# Fitting an antibody to a Ruminococcus excisionase-family protein

The surface this antibody Fv covers combines a hydrophobic patch, rich in methionine, leucine and valine, with a more polar loop bearing a histidine and a serine. It belongs to an excisionase-family DNA binding domain-containing protein from Ruminococcus.

Target sequence: MRKNKTKDMYRMMFPNYPDVVTVKEVSEMLHLSTKKVYQLVKANRIERIPCGRIIKITKTAVISFVLQSAQESGDSSV

Starting design: VH: EVQLVESGGGLVQPGKSLKLSCEASGFTISDYSMHWVRQAPGRGLESVAYINGEGGYTKYADAVKGRFTVSRDNAKNLLFLQMNILKSEDTAMYYCARPFPPFGYWGQGTMVTVSS VL: DIQMTQSPSSLPASLGDRVTINCQASQDIFGAFNWYQQKPGKAPKLLIYYALILIDGVPSRFSGSGSGRDSSFTISSLESEDIGSYYCQQFVSRPFTFGPGTKLEIK

The two are predicted to dock like this:
């Protein structure tokens, strides 16, 4: 993955969402159920902000998860 | 292995109804929003319907609003498309698809032909 | 619904050519474009996610760019296996809509 394209993705993706998002917002962003988002956070697949009872997630962590997921799906049309 | 398999297509007369099914395997369908997409012979791709993981949020293309209903049975890992008041312009290959990464999981399609 | 346009609708090209397909949305979609390849008789295959991200396993000769309302898709050196139809898609407003497609043919 080219460094310039990676920096562009962090800069441009999800501009209509805030820098810190809730589980509900991640569910909307990624087309996942809220249950699935909680599971991904618990499994450390999506990094949470490390304090508080209410789960908060940086947009950067969401984008990192998406980029990793795109690399894992390279032959999905078969 | 993630797979999506559509079924229930066939030849049907205008004005009649047909129900399509999509069986998901290799993943838990309730974790994902799901999508129906169709393609008329020799034509491009056209979105039909969207449903969220819980089934409470649905959206439809204008051409099918009021006639088609998307639904899911999460316990059975099934997605459905109820198609009522079928028209000749509904003739198409119908695909179910999972829109989230890994992206690009599509079924093989099921053909619906609406003809007198 | 968000309308998508693509140009050209048909693209005859020679092996080794650089090929570019353009897509425009009827409103700002924040660069949220996907690009698909479809071979005859097959389901579509996702190539590019969010205008820029090349899906793993997709040849590096494919690339994309885009922001706001516009995206372009490029094949740097056309190969015979690249024949097929190419579709852009927006994924901001549900249901997600596709461009009308571009048929890529070897001349």
């Amino acid at each position: 993955m080219r460094k310039n394209k990676t920096k562009d993705m962090y800069r441009m993706m999800f501009p209509n969402y805030p820098d810190v998002v809730t589980v509900k917002e991640v569910s909307e962003m990624l087309h996942l159920s809220t249950k699935k988002v909680y599971q991904l956070v618990k499994a450390n697949r999506i990094e949470r902000i490390p304090c508080g009872r209410i789960i908060k997630i940086t947009k950067t962590a969401v984008i990192s998860f998406v980029l990793q997921s795109a690399q894992e799906s390279g032959d999905s049309s078969v | 292995e993630v797979q999506l398999v559509e079924s229930g297509g066939g030849l049907v007369q205008p004005g009649k109804s047909l129900k399509l099914s999509c069986e998901a395997s290799g993943f838990t369908i309730s974790d994902y929003s799901m999508h129906w997409v169709r393609q008329a012979p020799g034509r491009g791709l056209e979105s039909v319907a969207y449903i969220n993981g819980e089934g409470g949020y649905t959206k439809y293309a204008d051409a099918v609003k009021g006639r088609f209903t998307v639904s899911r049975d999460n316990a059975k890992n099934l997605l459905f498309l109820q198609m009522n008041i079928l028209k000749s312009e509904d003739t198409a290959m119908y695909y179910c698809a999972r829109p989230f990464p890994p992206f690009g999981y599509w079924g093989q399609g099921t053909m619906v032909t609406v003809s007198s | 619904d968000i309308q998508m346009t693509q140009s050209p609708s048909s693209l005859p090209a020679s092996l080794g050519d650089r090929v570019t397909i353009n897509c425009q949305a009827s409103q700002d979609i924040f660069g949220a474009f996907n690009w698909y390849q479809q071979k005859p008789g097959k389901a579509p295959k996702l190539l590019i996610y969010y205008a820029l991200i090349l899906i793993d396993g997709v040849p590096s000769r494919f690339s994309g760019s885009g922001s706001g309302r516009d995206s372009s898709f490029t094949i740097s050196s056309l190969e015979s296996e690249d024949i097929g139809s190419y579709y852009c898609q927006q994924f901001v407003s549900r249901p997600f809509t596709f461009g009308p497609g571009t048929k890529l043919e070897i001349k």

All structures and outcomes here are computed, with no experiment behind them. HC and LC mark the binder's heavy and light chains, and residues without a chain label belong to the target. Numbering is sequential along each chain. Each round edits the working design, the best so far, which is initially the starting design.

## The hydrophobic patch and the histidine loop

Round 1 makes LC Y49->S/Y50->L. The first tyrosine rests on V66, while the second touches M13 and F14 and hydrogen-bonds to the F14 backbone. The pair is predicted to reduce affinity greatly. No reliable binding arrangement emerges, perhaps because smaller side chains cannot cover the patch as the rings do.

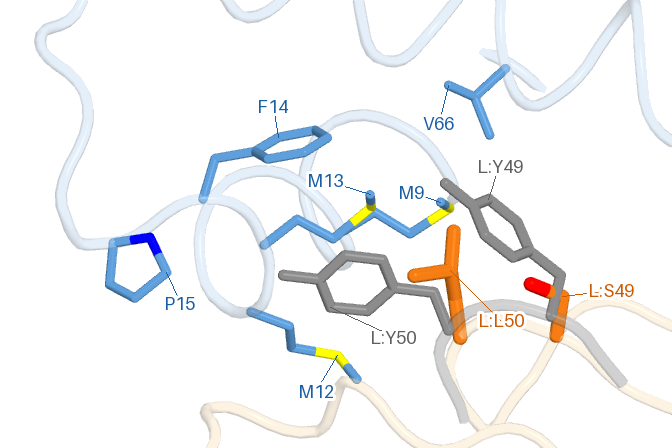
LC Y49->S/Y50->L near M13, F14 and V66, with old side chains gray, new ones orange and target residues blue. Only one of the repeated predictions is pictured each time, with dashes for its possible hydrogen bonds; the discussion ignores those that don't recur across predictions.

Round 2 makes HC D31->R/P99->F. The aspartate forms a salt bridge with K36 and a backbone hydrogen bond with S33, and the proline grazes H31. With these edits, the target is expected to be held far more weakly. The new contacts are uncertain, but arginine could repel K36, and phenylalanine could crowd H31.

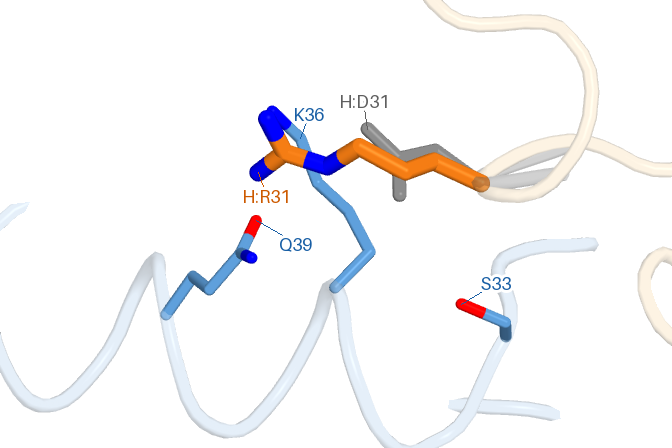
HC D31->R, overlaid on the earlier pose, beside S33, K36 and Q39.

Round 3 combines HC E54->D with LC L52->K/F96->Y. The glutamate brushes S33 and T34, the leucine lies against M9 and M12, and the phenylalanine meets H31. The edits render the binder much less potent in the prediction. It finds no dependable placement; a charge beside two methionines is one possible cause.

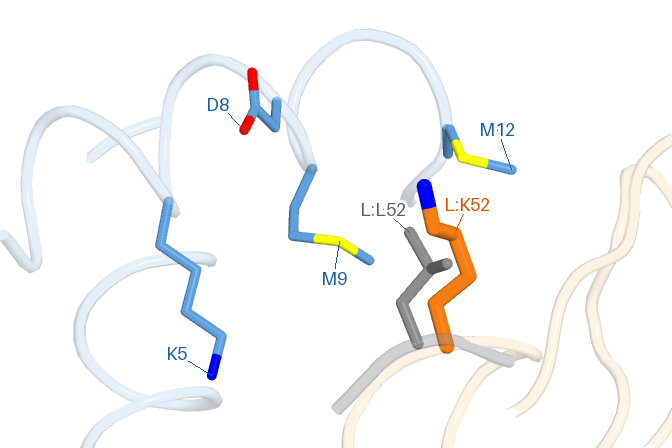
LC L52->K beside K5, D8, M9 and M12.

Round 4 makes LC F30->N/Y49->F, where the phenylalanine touches P15 and N16 and the tyrosine touches V66. Built into the working design, the pair loosens predicted binding. The P15 and V66 contacts survive, but N16 is released, LC Y50 no longer packs against F14, and LC I53 leaves M13. Thinner packing probably accounts for the decline.

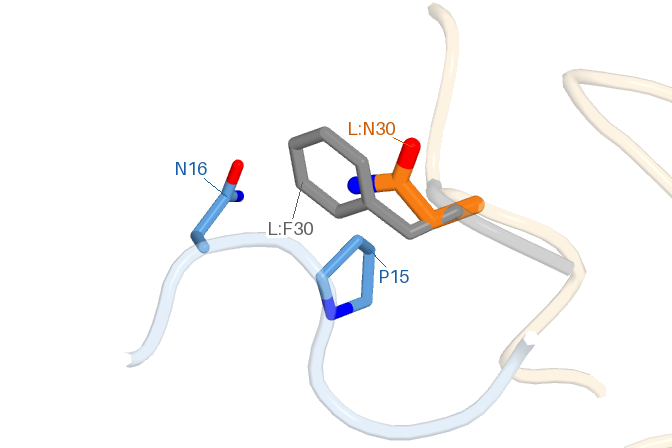
LC F30->N beside P15 and N16.

Round 5 pairs HC D31->S with LC Y49->R, replacing the partners of K36 and V66. In this variant, the modelled interaction is greatly weakened. Its geometry is unresolved, although serine cannot form the salt bridge and arginine seems a poor match for valine.

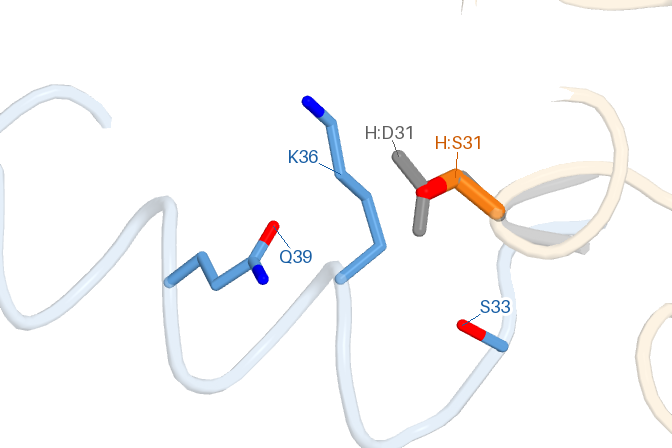
HC D31->S, overlaid on the earlier pose, near S33, K36 and Q39.

Round 6 joins HC Y32->T to LC Y49->F/I55->M. The tyrosines contact L32 and V66 respectively, and the isoleucine contacts A70 and G74. The computed effect is a large drop in affinity. No trustworthy complex results, and losing the ring over L32 is only one candidate explanation.

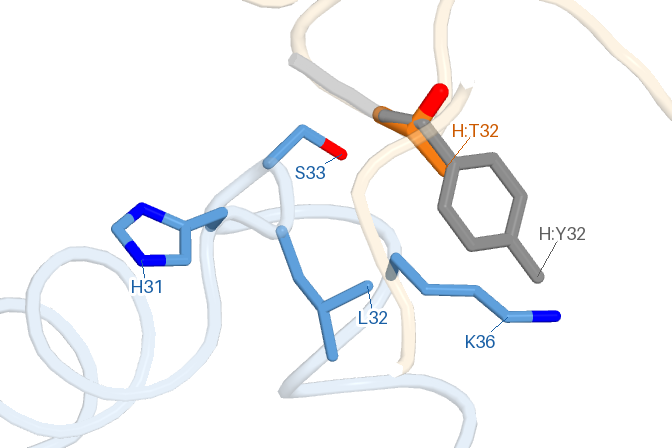
HC Y32->T, overlaid on the earlier pose, with H31, L32, S33 and K36.

Round 7 makes HC S30->T/Y32->L and LC I53->Y. The serine skims S33, the tyrosine covers L32, and the isoleucine sits among M9, M13 and L67. Should these edits be adopted, the target is predicted to be held far more weakly. Contacts cannot be assigned, but tyrosine may be too bulky for the isoleucine's niche, and L32 again loses its aromatic partner.

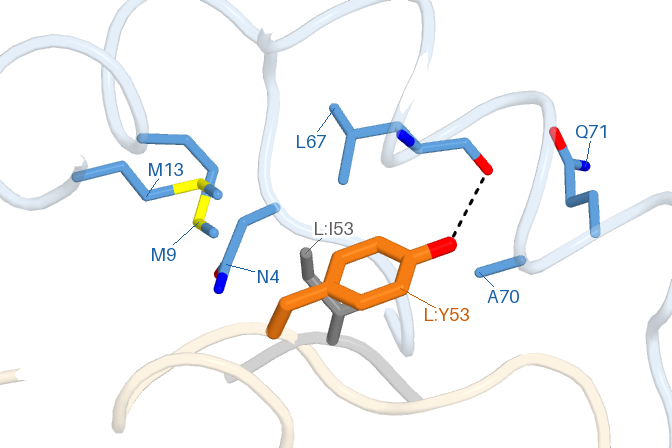
LC I53->Y among target residues including M9, M13 and L67.

## The CDR3 loops and the interface rim

Round 8 makes LC F91->G/R94->Y. The phenylalanine just reaches H31, while the arginine hydrogen-bonds to H31 and the E28 backbone. The pair lowers the binder's predicted potency. Neither new residue keeps a steady contact, the binder shifts, and light-chain links to M13, F14 and N16 are lost. Removing the ring may deprive the loop of support, though the two effects cannot be separated.

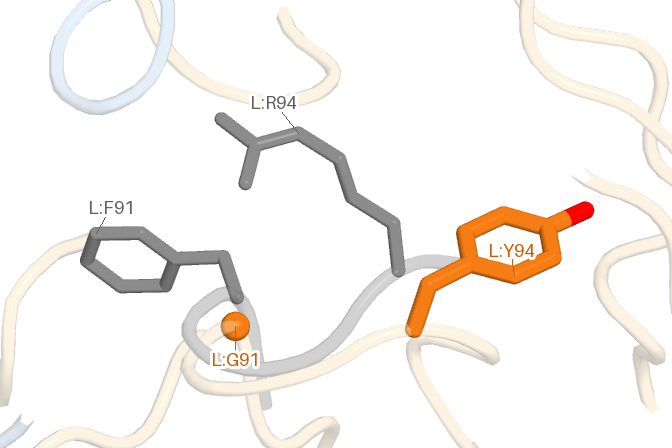
LC F91->G/R94->Y, with the old binder overlaid on the new pose and no target residue near enough to draw.

Round 9 combines HC F100->V with LC I55->F. The phenylalanine nestles against L30, L32 and F65, and the isoleucine against A70 and G74. Together the edits loosen modelled binding. Valine reaches only H31 and the new ring only A70, while HC P102 picks up S69. Valine is probably too short to span the hydrophobic cluster.

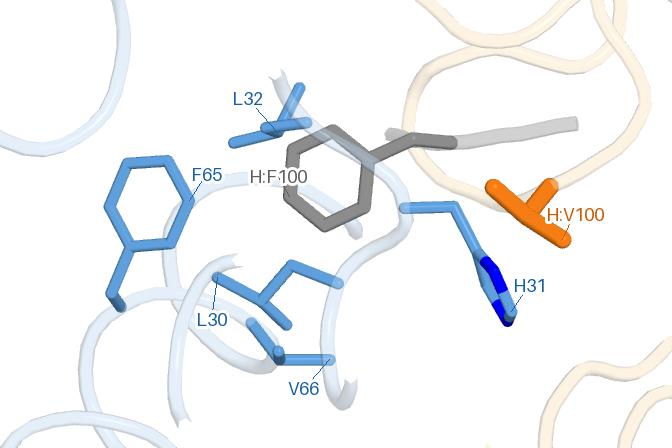
HC F100->V with L30, H31, L32, F65 and V66.

Round 10 makes HC Y105->D and LC G31->R/D56->N. Of the old residues, only LC D56 engages the target steadily, bonding backbone to backbone with A70 and touching Q71 and G74. The predicted interaction is much weakened. With no reliable structure, the contacts offer no explanation.

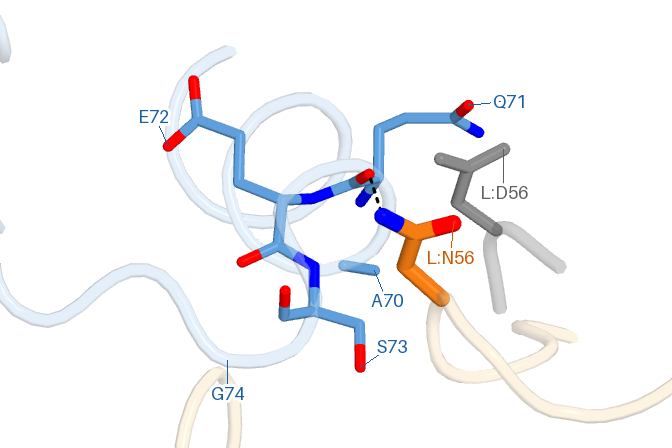
LC D56->N beside the target stretch from A70 to G74.

Round 11 pairs HC G53->P with LC R94->L. The glycine has no lasting contact, and the arginine bonds to E28 and H31. The change is predicted to enhance affinity, and both edits enter the working design. Proline now rests on S33, whereas leucine makes no steady contact. Proline may help by adding packing and stiffening its loop. The arginine's hydrogen bonds appear dispensable here, so their loss alone may not explain round 8.

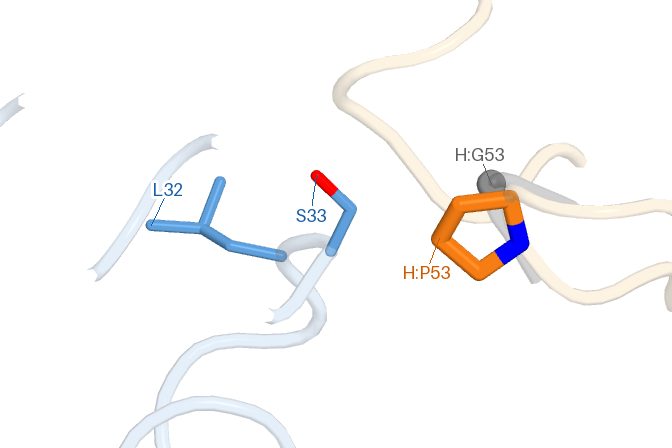
HC G53->P beside L32 and S33.

## Heavy-chain CDR3 and the light-chain flank

Round 12 makes HC P53->H/F100->I and LC D56->V. The proline touches S33, the phenylalanine L30, L32 and F65, and the aspartate A70 and Q71. With these edits, the expected hold on the target is far weaker. Histidine retains S33, and valine keeps the aspartate's contacts while adding E72 and S73, but isoleucine reaches only H31. The K36 salt bridge and the contact between LC F30 and N16 also disappear. Vacating the cluster and breaking the bridge probably outweigh the gains.

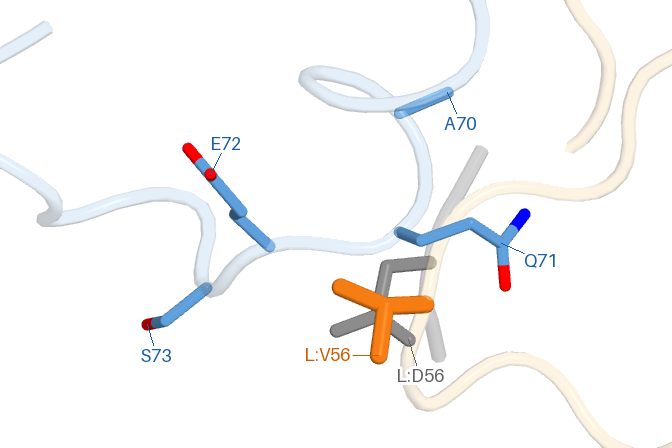
LC D56->V with A70, Q71, E72 and S73.

Round 13 combines HC P101->L with LC L52->K. The proline lies against F65 and S69, and the leucine against M9 and M12. The edits render the binder less potent in the model. The new leucine moves to L30 and V66, lysine keeps only M9, and LC D56 gains packing and a hydrogen bond at S73. Altered loop shape or poorer methionine coverage could be responsible.

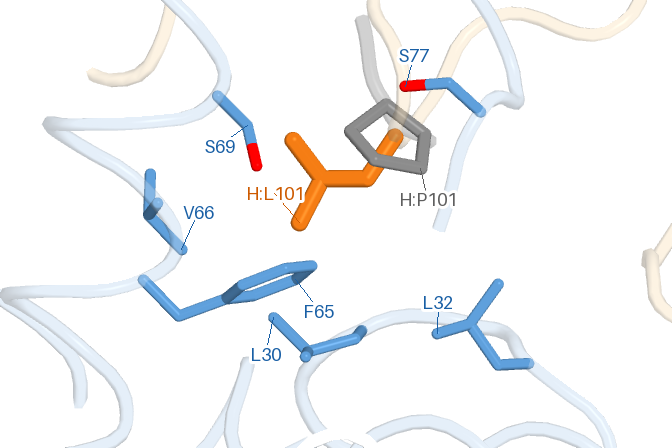
HC P101->L among target residues including L30, F65, V66 and S69.

Round 14 makes HC P99->D and LC G31->V/A32->N. The proline now leans on H31, and neither light-chain residue touches the target consistently. Engineered into the working design, the edits tighten predicted binding, and all three are kept.

Aspartate both packs against and hydrogen-bonds to H31, valine covers M12 and M13, and asparagine has no steady contact. HC S33 gains a hydrogen bond to the H31 backbone, and LC Y49 bonds to the V66 backbone and reaches A70. In exchange, LC F30 releases N16 and LC Y50 loses its bond to F14. A polar partner for histidine and a hydrophobic one for the methionines plausibly both contribute.

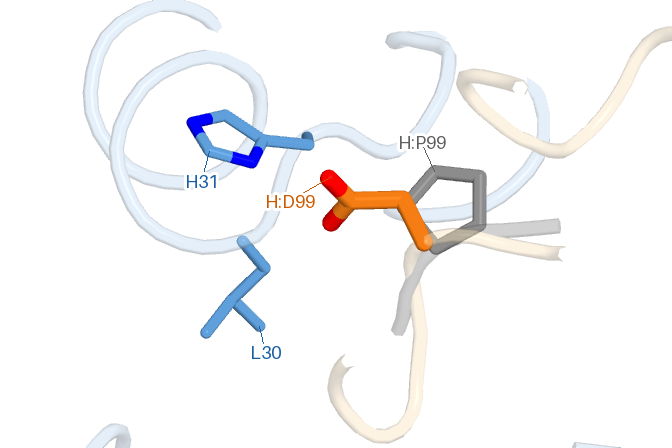
HC P99->D beside L30 and H31.

Round 15 makes HC F100->M and LC Y50->H/D56->E. The phenylalanine contacts L30, L32, F65 and S69, the tyrosine M13 and V66, and the aspartate A70 and Q71. In this variant, the computed interaction is weakened. Methionine trades L30 and S69 for V66, and histidine keeps only M13. Glutamate adds G74 and a backbone bond to D75, and other residues gain contacts with M13, H31 and S73. These additions apparently cannot replace the packing of the two larger aromatic side chains.

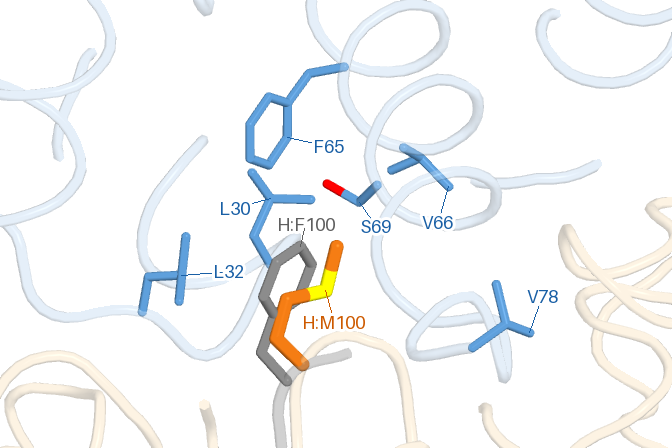
HC F100->M among target residues including L30, L32, F65, V66 and S69.

## The whole interface

The best design is that of round 14, carrying HC G53->P/P99->D and LC G31->V/A32->N/R94->L. It is predicted to bind far better than the starting design, with a confidently modelled interface.

Final design: VH: EVQLVESGGGLVQPGKSLKLSCEASGFTISDYSMHWVRQAPGRGLESVAYINPEGGYTKYADAVKGRFTVSRDNAKNLLFLQMNILKSEDTAMYYCARDFPPFGYWGQGTMVTVSS VL: DIQMTQSPSSLPASLGDRVTINCQASQDIFVNFNWYQQKPGKAPKLLIYYALILIDGVPSRFSGSGSGRDSSFTISSLESEDIGSYYCQQFVSLPFTFGPGTKLEIK

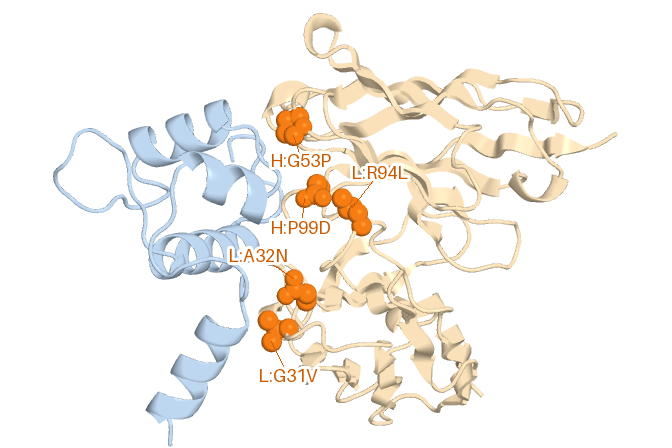
The final complex, with the target pale blue, the binder pale orange and side chains that differ from the start as orange spheres.

Because every round changes several residues, preferences at single positions remain inferences. Around the histidine loop, the predictions favor aspartates at HC 31 and HC 99, facing K36 and H31, along with tyrosine at HC 32 over L32 and proline at HC 53 against S33. On the hydrophobic surface, they favor phenylalanine at HC 100 across L30, L32 and F65, and tyrosines at LC 49 and LC 50 around V66 and M13. Branched aliphatic side chains at LC 31, 52, 53 and 55 suit the methionines, L67 and A70, while LC D56 holds the rim through its backbone.

The predictions disfavor shrinking the central aromatic residues, placing positive charge against the hydrophobic patch, removing the acidic partner of K36, and trading central packing for extra contacts at the rim.